# Nanobody edits against a Sphingobacterium hemerythrin-like protein

The surface covered by the nanobody was a largely helical face of a hemerythrin-like domain-containing protein from Sphingobacterium. Hydrophobic side chains lay there among polar and acidic ones.

Target sequence: METQEKIISTFEELQDAIRSLKNQMVEFELLFNQACDRHIASDFQKEWLLDRIASRHDIISLRHDSLLLVRETVAAFRDFDGFFLDLGQLLQSLEGLMLQHAEEEEYEVAAIIKHWHEKFANAVFFTADLTC

Starting nanobody (VHH): QVQLVESGGGLVQAGGSLRLSCAASGFTFSLSIMHWYRQAPGKEREWVAAITPFIGSPHYADSVKGRFTISRDNAKNTVYLQMNSLKPEDTAVYYCNVERIIRGGGSRQYWGQGTQVTVSA

Predicted structure:
């Protein structure tokens, strides 16, 4: 069914995004260690570089953790055969998660959840434009 | 709060070995640069070794290269200093230190209480 194909494809996009962020977090470990080596070699003069790399990692880590929350929420509606059931409740659960984080003033997390709520909503409610 | 607790010091004859341990708490150990320093009587504190975050790269002062080995166990939040071929000039109080990078620039260092190492002729 076309709707199921679109939802499955959107879930695969989410999985790919999670893997991409995980790969970036692995790259951070290498870069941070190399910066630490340079910091020590310079008689501890590279604090700004370490802060810059760590700040980028904080952003990547927040995005990764946010996508894991989205995946956990959406996967709860996936059956044994890989089909998604109760699509209205799926969308309501993502909206609820988004609002929860917005109420706690975690606005970047809420924005990421909102983005994926919109992607799944588009997959659920997509219709071909019909000109009458 | 940051806590660093050294152990493993003692009296040893020249040519002997000791292994120092530093148990850490109150910070994200795996993301931190861990150091050993030492201070002999009447001398300034001197840097001995460091290990970088995660699995870690070791770094040594020239005076201890080839004799001392720094390592870390991130599961136990512990850093070690294996000291071999000890000499009387290695006699000092050995301090564990963590260097934490402050968001927005700079760094902050935290010190343990120290452990005495005495090497007799």
């Amino acid at each position: 069914m076309e709707t199921q194909e679109k939802i499955i494809s959107t879930f695969e996009e989410l999985q790919d995004a999670i893997r991409s962020l995980k790969n970036q977090m692995v790259e951070f470990e290498l870069l941070f260690n190399q910066a630490c080596d340079r910091h020590i070699a310079s008689d501890f003069q590279k604090e700004w570089l370490l802060d810059r790399i760590a700040s980028r990692h904080d952003i990547i880590s927040l995005r990764h953790d946010s996508l894991l929350l989205v995946r956990e929420t959406v996967a709860a509606f996936r059956d044994f055969d890989g089909f998604f059931l109760d699509l209205g409740q799926l969308l309501q659960s993502l909206e609820g998660l988004m609002l929860q984080h917005a109420e706690e003033e975690e606005y970047e997390v809420a924005a990421i959840i909102k983005h994926w709520h919109e992607k799944f909503a588009n997959a659920v409610f997509f219709t071909a434009d019909l000109t009458c | 709060q940051v806590q660093l607790v050294e152990s493993g010091g003692g009296l040893v004859q020249a040519g002997g070995s000791l292994r120092l341990s530093c148990a850490a708490s109150g910070f994200t150990f795996s993301l931190s640069i861990m150091h050993w320093y030492r201070q002999a009587p009447g001398k300034e504190r001197e840097w001995v070794a460091a290990i970088t975050p995660f699995i870690g790269s070791p770094h040594y002062a020239d005076s201890v290269k080839g004799r001392f080995t720094i390592s870390r166990d991130n599961a136990k939040n512990t850093v070690y200093l294996q000291m071999n071929s000890l000499k009387p000039e290695d006699t000092a109080v050995y301090y564990c230190n963590v260097e934490r990078i402050i968001r927005g620039g700079g760094s902050r260092q935290y010190w343990g209480q120290g452990t005495q190492v005495t090497v007799s002729a």

All structures and outcomes here were computed, and no affinity was measured. Numbering runs sequentially along each chain and follows no antibody scheme. Each round edited the baseline, the best design up to that point, and was compared with it.

## CDR2 beside target Asp37

Round 1 made the CDR2 edit His59Tyr, and predicted binding was much weaker. The histidine had hydrogen-bonded to target Asp37 and rested against both that residue and target Ile40. The variant could not be placed reliably, perhaps because the longer tyrosine could not reproduce that bond in the same space.

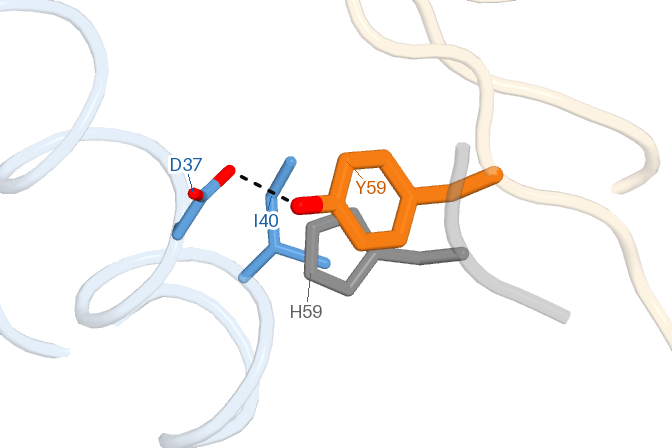
His59Tyr is shown with the old side chain in gray, the new one in orange, and target Asp37 and Ile40 in blue. The close-ups each come from a single predicted structure, whose polar contacts are dashed; the discussion ignores those that don't recur across predictions.

## CDR3 along the acidic helix

In round 2, Arg103Asn was predicted to diminish binding. Asparagine kept the arginine's hydrogen bond and packing with target Ser55 but, being neutral, could not retain its salt bridge to target Asp58. Losing that charge pair probably outweighed a new hydrogen bond between binder Ser107 and target Glu47.

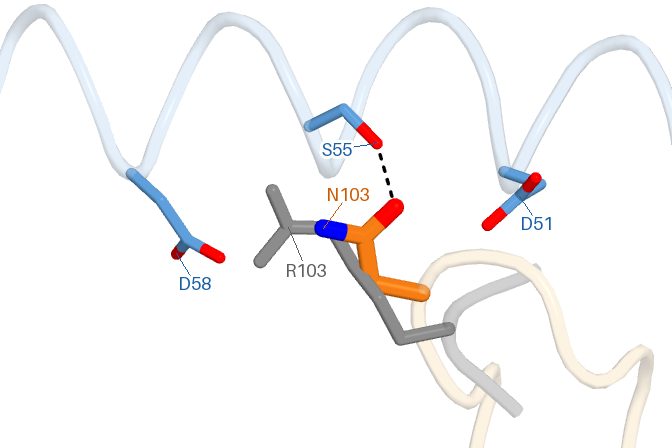
Arg103Asn is shown with target Asp51, Ser55 and Asp58.

Round 3 introduced Gly106Arg, which left predicted binding about the same and was not kept. Like the glycine, the arginine only grazed target Glu47, although binder Ser107 gained hydrogen bonds to that residue. A positive charge near an acidic surface apparently offered little without a salt bridge.

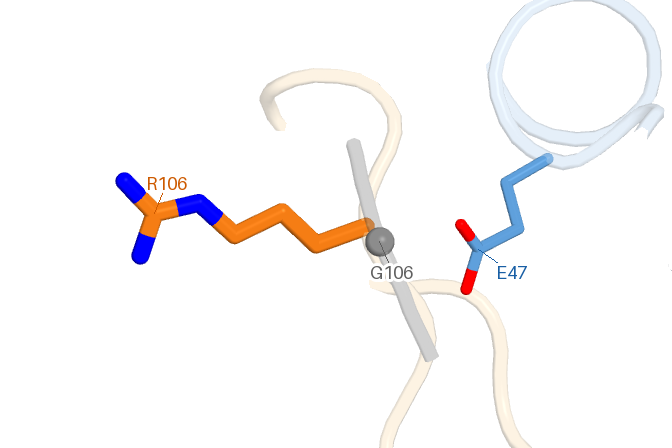
Gly106Arg is shown beside target Glu47.

Round 4 combined Ile102Val with Gly104Ile, and the calculation disfavored the pair. Binder Ile102 had made only marginal contact with target Asp51, to which the backbone of binder Gly104 was hydrogen-bonded. The variant had no dependable pose. A branched residue in place of glycine may have strained the loop, but neither edit was tested alone.

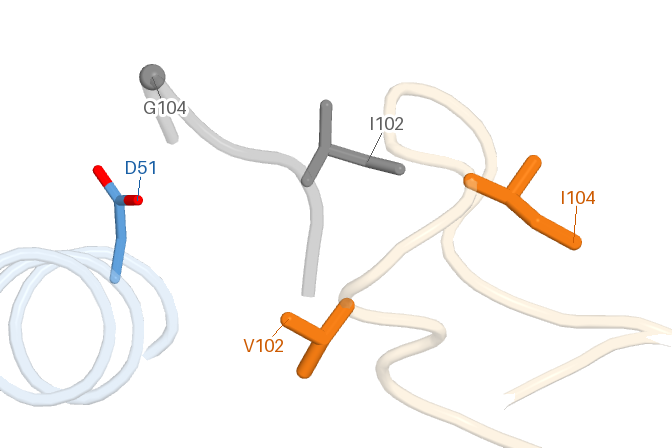
Ile102Val and Gly104Ile are shown near target Asp51, with the variant laid onto the baseline pose.

## CDR2 and CDR3 from target His39 to Asp51

With Ala50Pro and Ser107Val in round 5, the nanobody was less likely to bind, by the model. Both positions had been peripheral, whereas the proline now packed against target Ile40 and the valine against target Glu47. Binder Ile101 also reached target Phe32, while binder Glu99 lost its packing on target His39. These changes, mostly gains, did not explain the result.

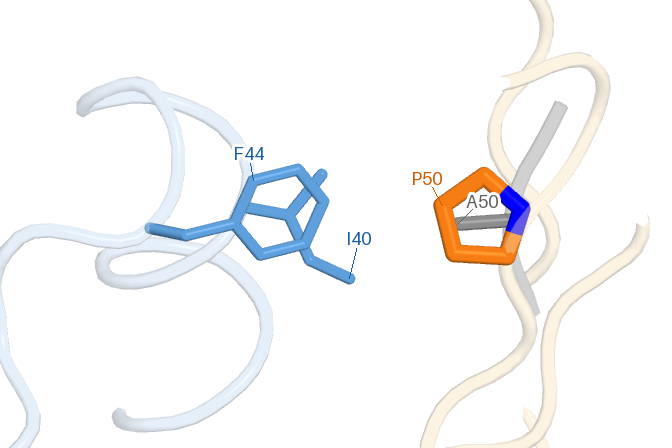
Ala50Pro is shown with target Ile40 and Phe44.

Round 6 tested Glu99Asp, which was predicted to destabilize the complex. Glutamate had lain against target His39 and hydrogen-bonded to it, but aspartate, one methylene shorter, scarcely reached it. Binder Ile101 also lost its packing with target Leu50, and binder Gly104 its bond to target Asp51. As the charge was unchanged, side-chain length appeared to matter.

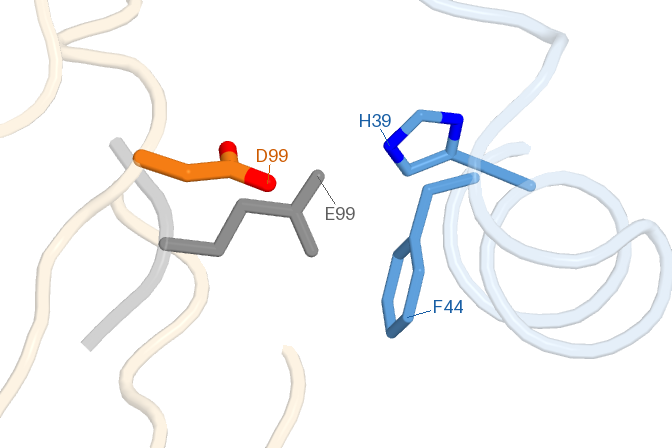
Glu99Asp is shown with target His39 and Phe44.

Ile102Tyr and Gly105Arg, paired in round 7, gave weaker predicted binding. Both original residues had brushed target Asp51. The tyrosine found no lasting partner, and the arginine bonded to that aspartate through its backbone. Neither large side chain seemed to add a useful interaction, although the cost could not be assigned to either.

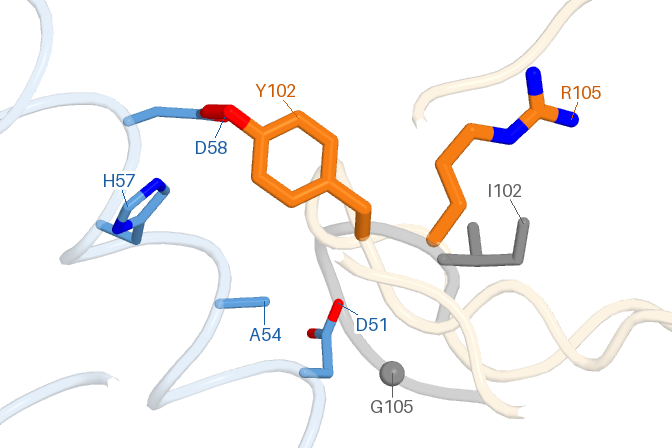
Ile102Tyr and Gly105Arg are shown with target Asp51, Ala54, His57 and Asp58, with the old binder laid onto the new pose.

Round 8 made Ser107Thr, and the calculation was essentially indifferent. Where serine had hardly met target Glu47, threonine packed against it and formed a backbone hydrogen bond, and binder Ile101 gained contact with target Phe32. The extra contacts brought no clear benefit, so the starting design remained the baseline.

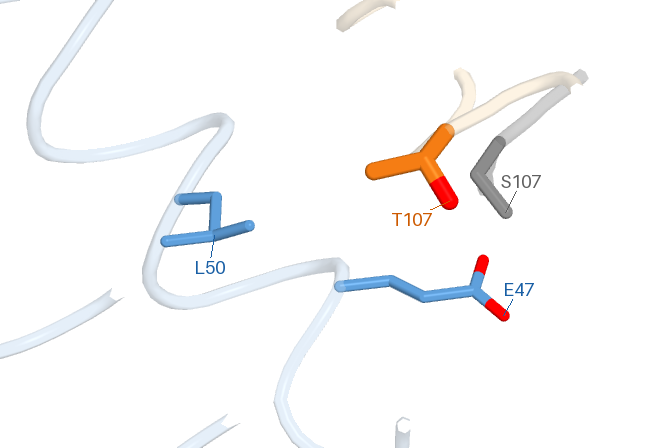
Ser107Thr is shown with target Glu47 and Leu50.

## CDR2 around target Asn33, and the other loops

In round 9, Thr52Arg was strongly disfavored by the calculation. The compact threonine had hydrogen-bonded to target Asn33 and sat against target Cys36. No reliable complex emerged with arginine, which suggested that the site had little room for a long, charged side chain.

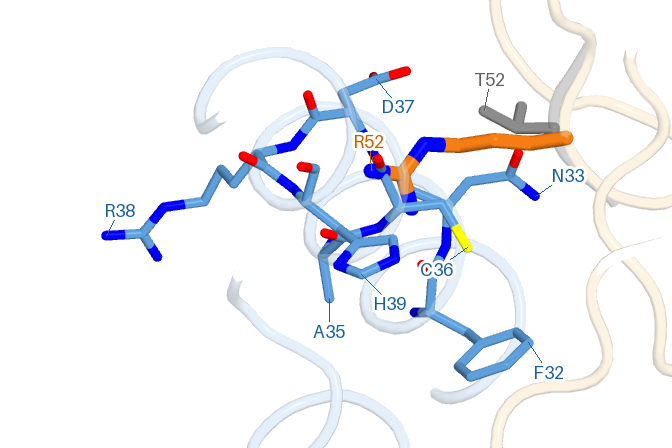
Thr52Arg is shown with target residues including Phe32, Asn33, Cys36 and Asp37, with the variant laid onto the baseline pose.

Round 10 introduced Gly56Ser, which was predicted to boost binding and was carried forward. The position itself stayed at the fringe of target Asn33, but its neighbors engaged. Binder Ile55 packed against target Leu30 and Asn33, and binder Ser57 hydrogen-bonded to target Asp37. Serine allows fewer backbone conformations than glycine and may have settled the loop against the helix.

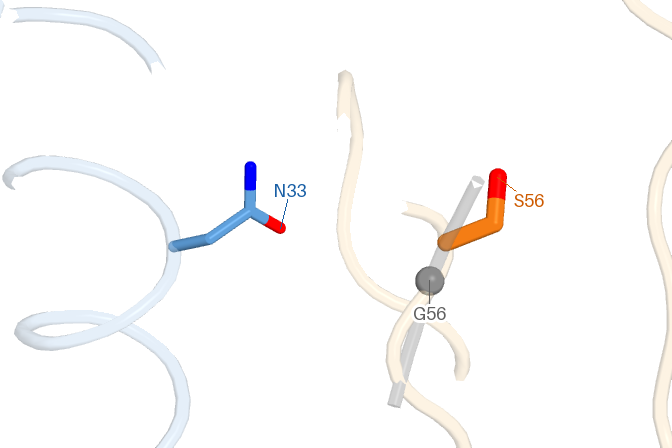
Gly56Ser is shown beside target Asn33.

Round 11 added Phe54Leu and Arg103Asn to the new baseline, and predicted binding was far weaker. In that baseline, the phenylalanine lay against target Glu29 and Phe32, while the arginine touched target Ala54 and formed a salt bridge with target Asp58. The variant's placement was uncertain. Arg103Asn had already been disfavored on the starting design, but this round could not apportion the loss.

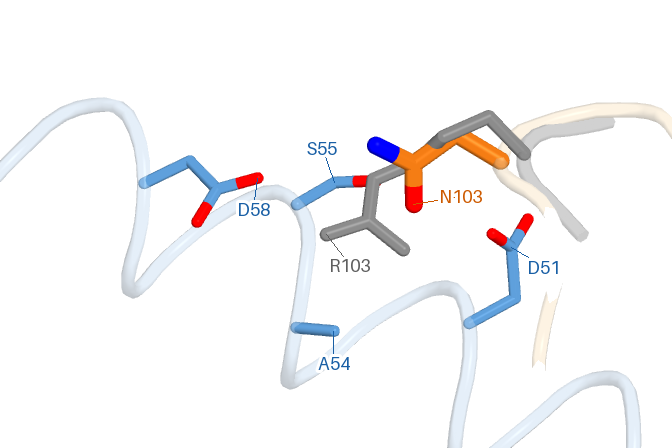
Arg103Asn is shown with target Asp51, Ala54, Ser55 and Asp58.

In round 12, Ile33Thr in CDR1 together with Phe54Met made the nanobody much less likely to bind, by the model. The isoleucine had packed against target Cys36, close to the phenylalanine's patch, and the variant yielded no trustworthy pose. Both edits plausibly eroded nonpolar packing, one by adding a hydroxyl and the other by removing a rigid ring, but their effects were not separated.

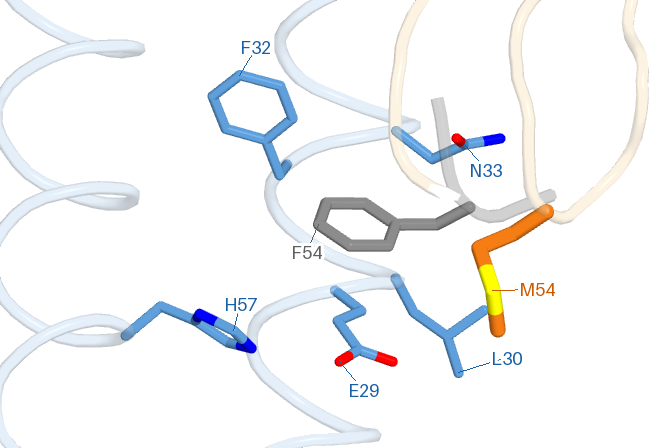
Phe54Met is shown with target Glu29, Leu30, Phe32, Asn33 and His57.

Round 13 tested Phe54Leu alone, and it was predicted to destabilize the complex severely. With the ring that had covered target Glu29 and Phe32 gone, the nanobody again could not be positioned with confidence. This edit was thus sufficient for a loss like that of round 11. Leucine and methionine are both hydrophobic, so the site probably depended on the size or flat shape of phenylalanine.

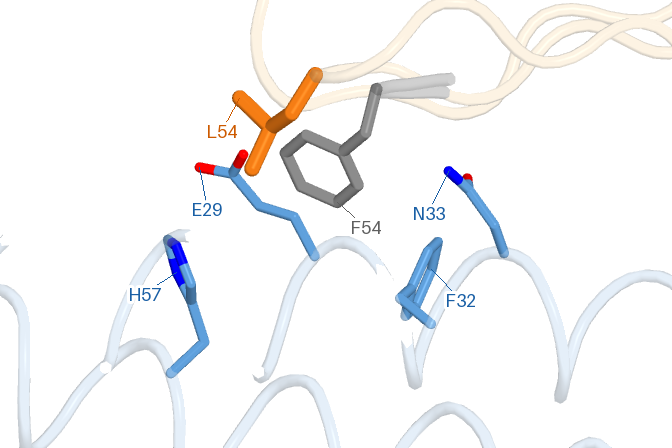
Phe54Leu is shown with target Glu29, Phe32, Asn33 and His57.

Round 14 paired Pro53Ile with Ser57Asn; predicted binding was stronger, and both edits joined Gly56Ser in the baseline. The proline had packed against target Phe32 and Cys36 and made a backbone hydrogen bond to target Asn33, whereas isoleucine held no consistent contact. The new asparagine kept the serine's bond to target Asp37, and also lay against target Asn33 and bonded to its backbone.

Elsewhere, binder Leu31 gained packing with target Glu29, Phe32 and Ala54. Binder Phe54 and Ile55 lost packing with target Phe32 and Asn33, respectively, and binder Arg103 lost its salt bridge. The longer reach of the amide offered one explanation for the gain and a reshaped loop another, since neither edit was isolated.

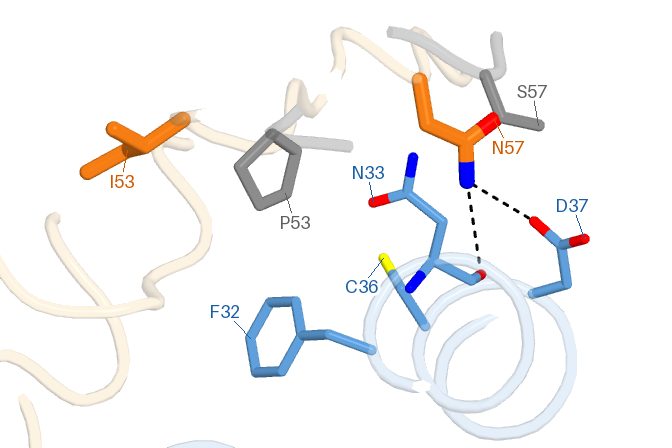
Ser57Asn and Pro53Ile are shown with target Phe32, Asn33, Cys36 and Asp37.

Thr52Tyr, in round 15, was predicted to diminish binding sharply. The threonine had nestled among target Phe32, Asn33 and Cys36, still hydrogen-bonded to the asparagine, and the variant had no credible pose. Tyrosine also carries a hydroxyl, so, as with arginine, excess bulk was the likely cause.

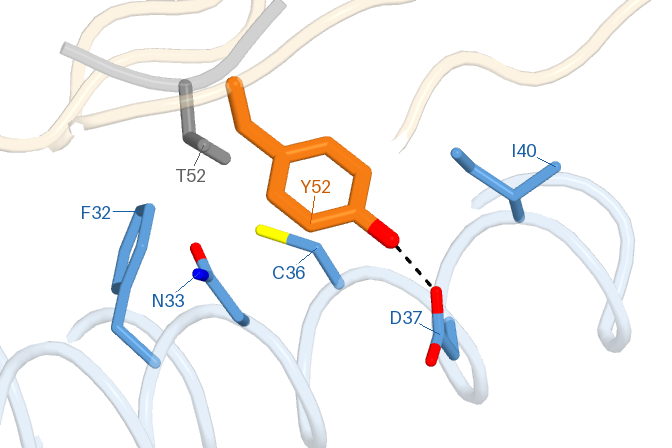
Thr52Tyr is shown with target Phe32, Asn33, Cys36, Asp37 and Ile40.

## CDR1 and CDR3 near target Asp58

Round 16 combined Ser30His with Arg100Tyr, a pair disfavored by the calculation. Binder position 30 only skimmed target Asp58 before and after. The arginine, however, had formed salt bridges with target Asp51 and Asp58, hydrogen-bonded to target Ser55 and packed against target Asp51 and Ala54. Tyrosine maintained none of this, which made it the more plausible cause, though it was not tested alone.

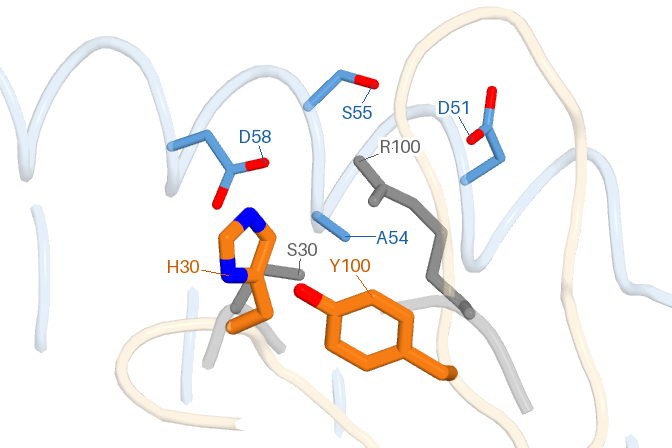
Arg100Tyr and Ser30His are shown with target Asp51, Ala54, Ser55 and Asp58.

## The whole interface

The best design came from round 14 and carried Pro53Ile, Gly56Ser and Ser57Asn. Its predicted binding was much stronger than that of the starting nanobody, although confidence in the modelled interface was only moderate.

Final nanobody: QVQLVESGGGLVQAGGSLRLSCAASGFTFSLSIMHWYRQAPGKEREWVAAITIFISNPHYADSVKGRFTISRDNAKNTVYLQMNSLKPEDTAVYYCNVERIIRGGGSRQYWGQGTQVTVSA

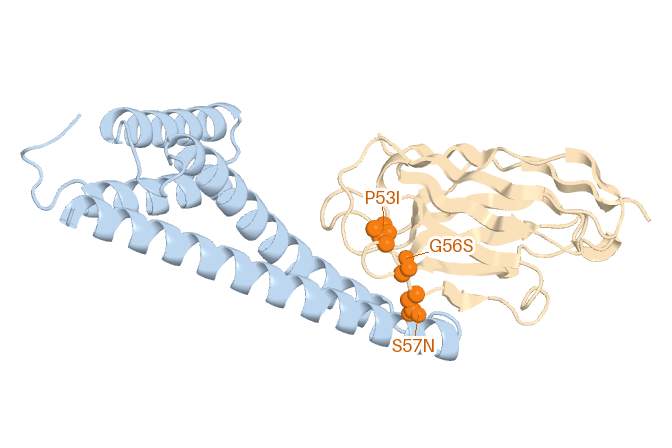
The final complex is shown with the target in pale blue, the binder in pale orange and the side chains that differ from the start as orange spheres.

The predictions favored a closely fitted CDR2, with compact Thr52 and aromatic Phe54 against the helix running through target Glu29 to Cys36, and His59 bonded to target Asp37. They also favored serine over glycine at binder position 56, and isoleucine at 53 together with a hydrogen-bonding asparagine at 57. Binder Leu31, Ile33, Ile55 and framework Trp47 supplied nonpolar packing, though none was edited alone. In CDR3, the preferred features were a glutamate at 99 long enough to reach target His39, and arginines positioned to pair with target Asp51 or Asp58, as binder Arg100 and Arg108 were in the final design.

The predictions argued against bulky residues at binder position 52, tyrosine at 59, loss of the ring at 54, a shorter acid at 99 and removal of a salt-bridging arginine. Enlarging the CDR3 glycines or adding contacts around target Glu47 brought no predicted gain in the combinations tried.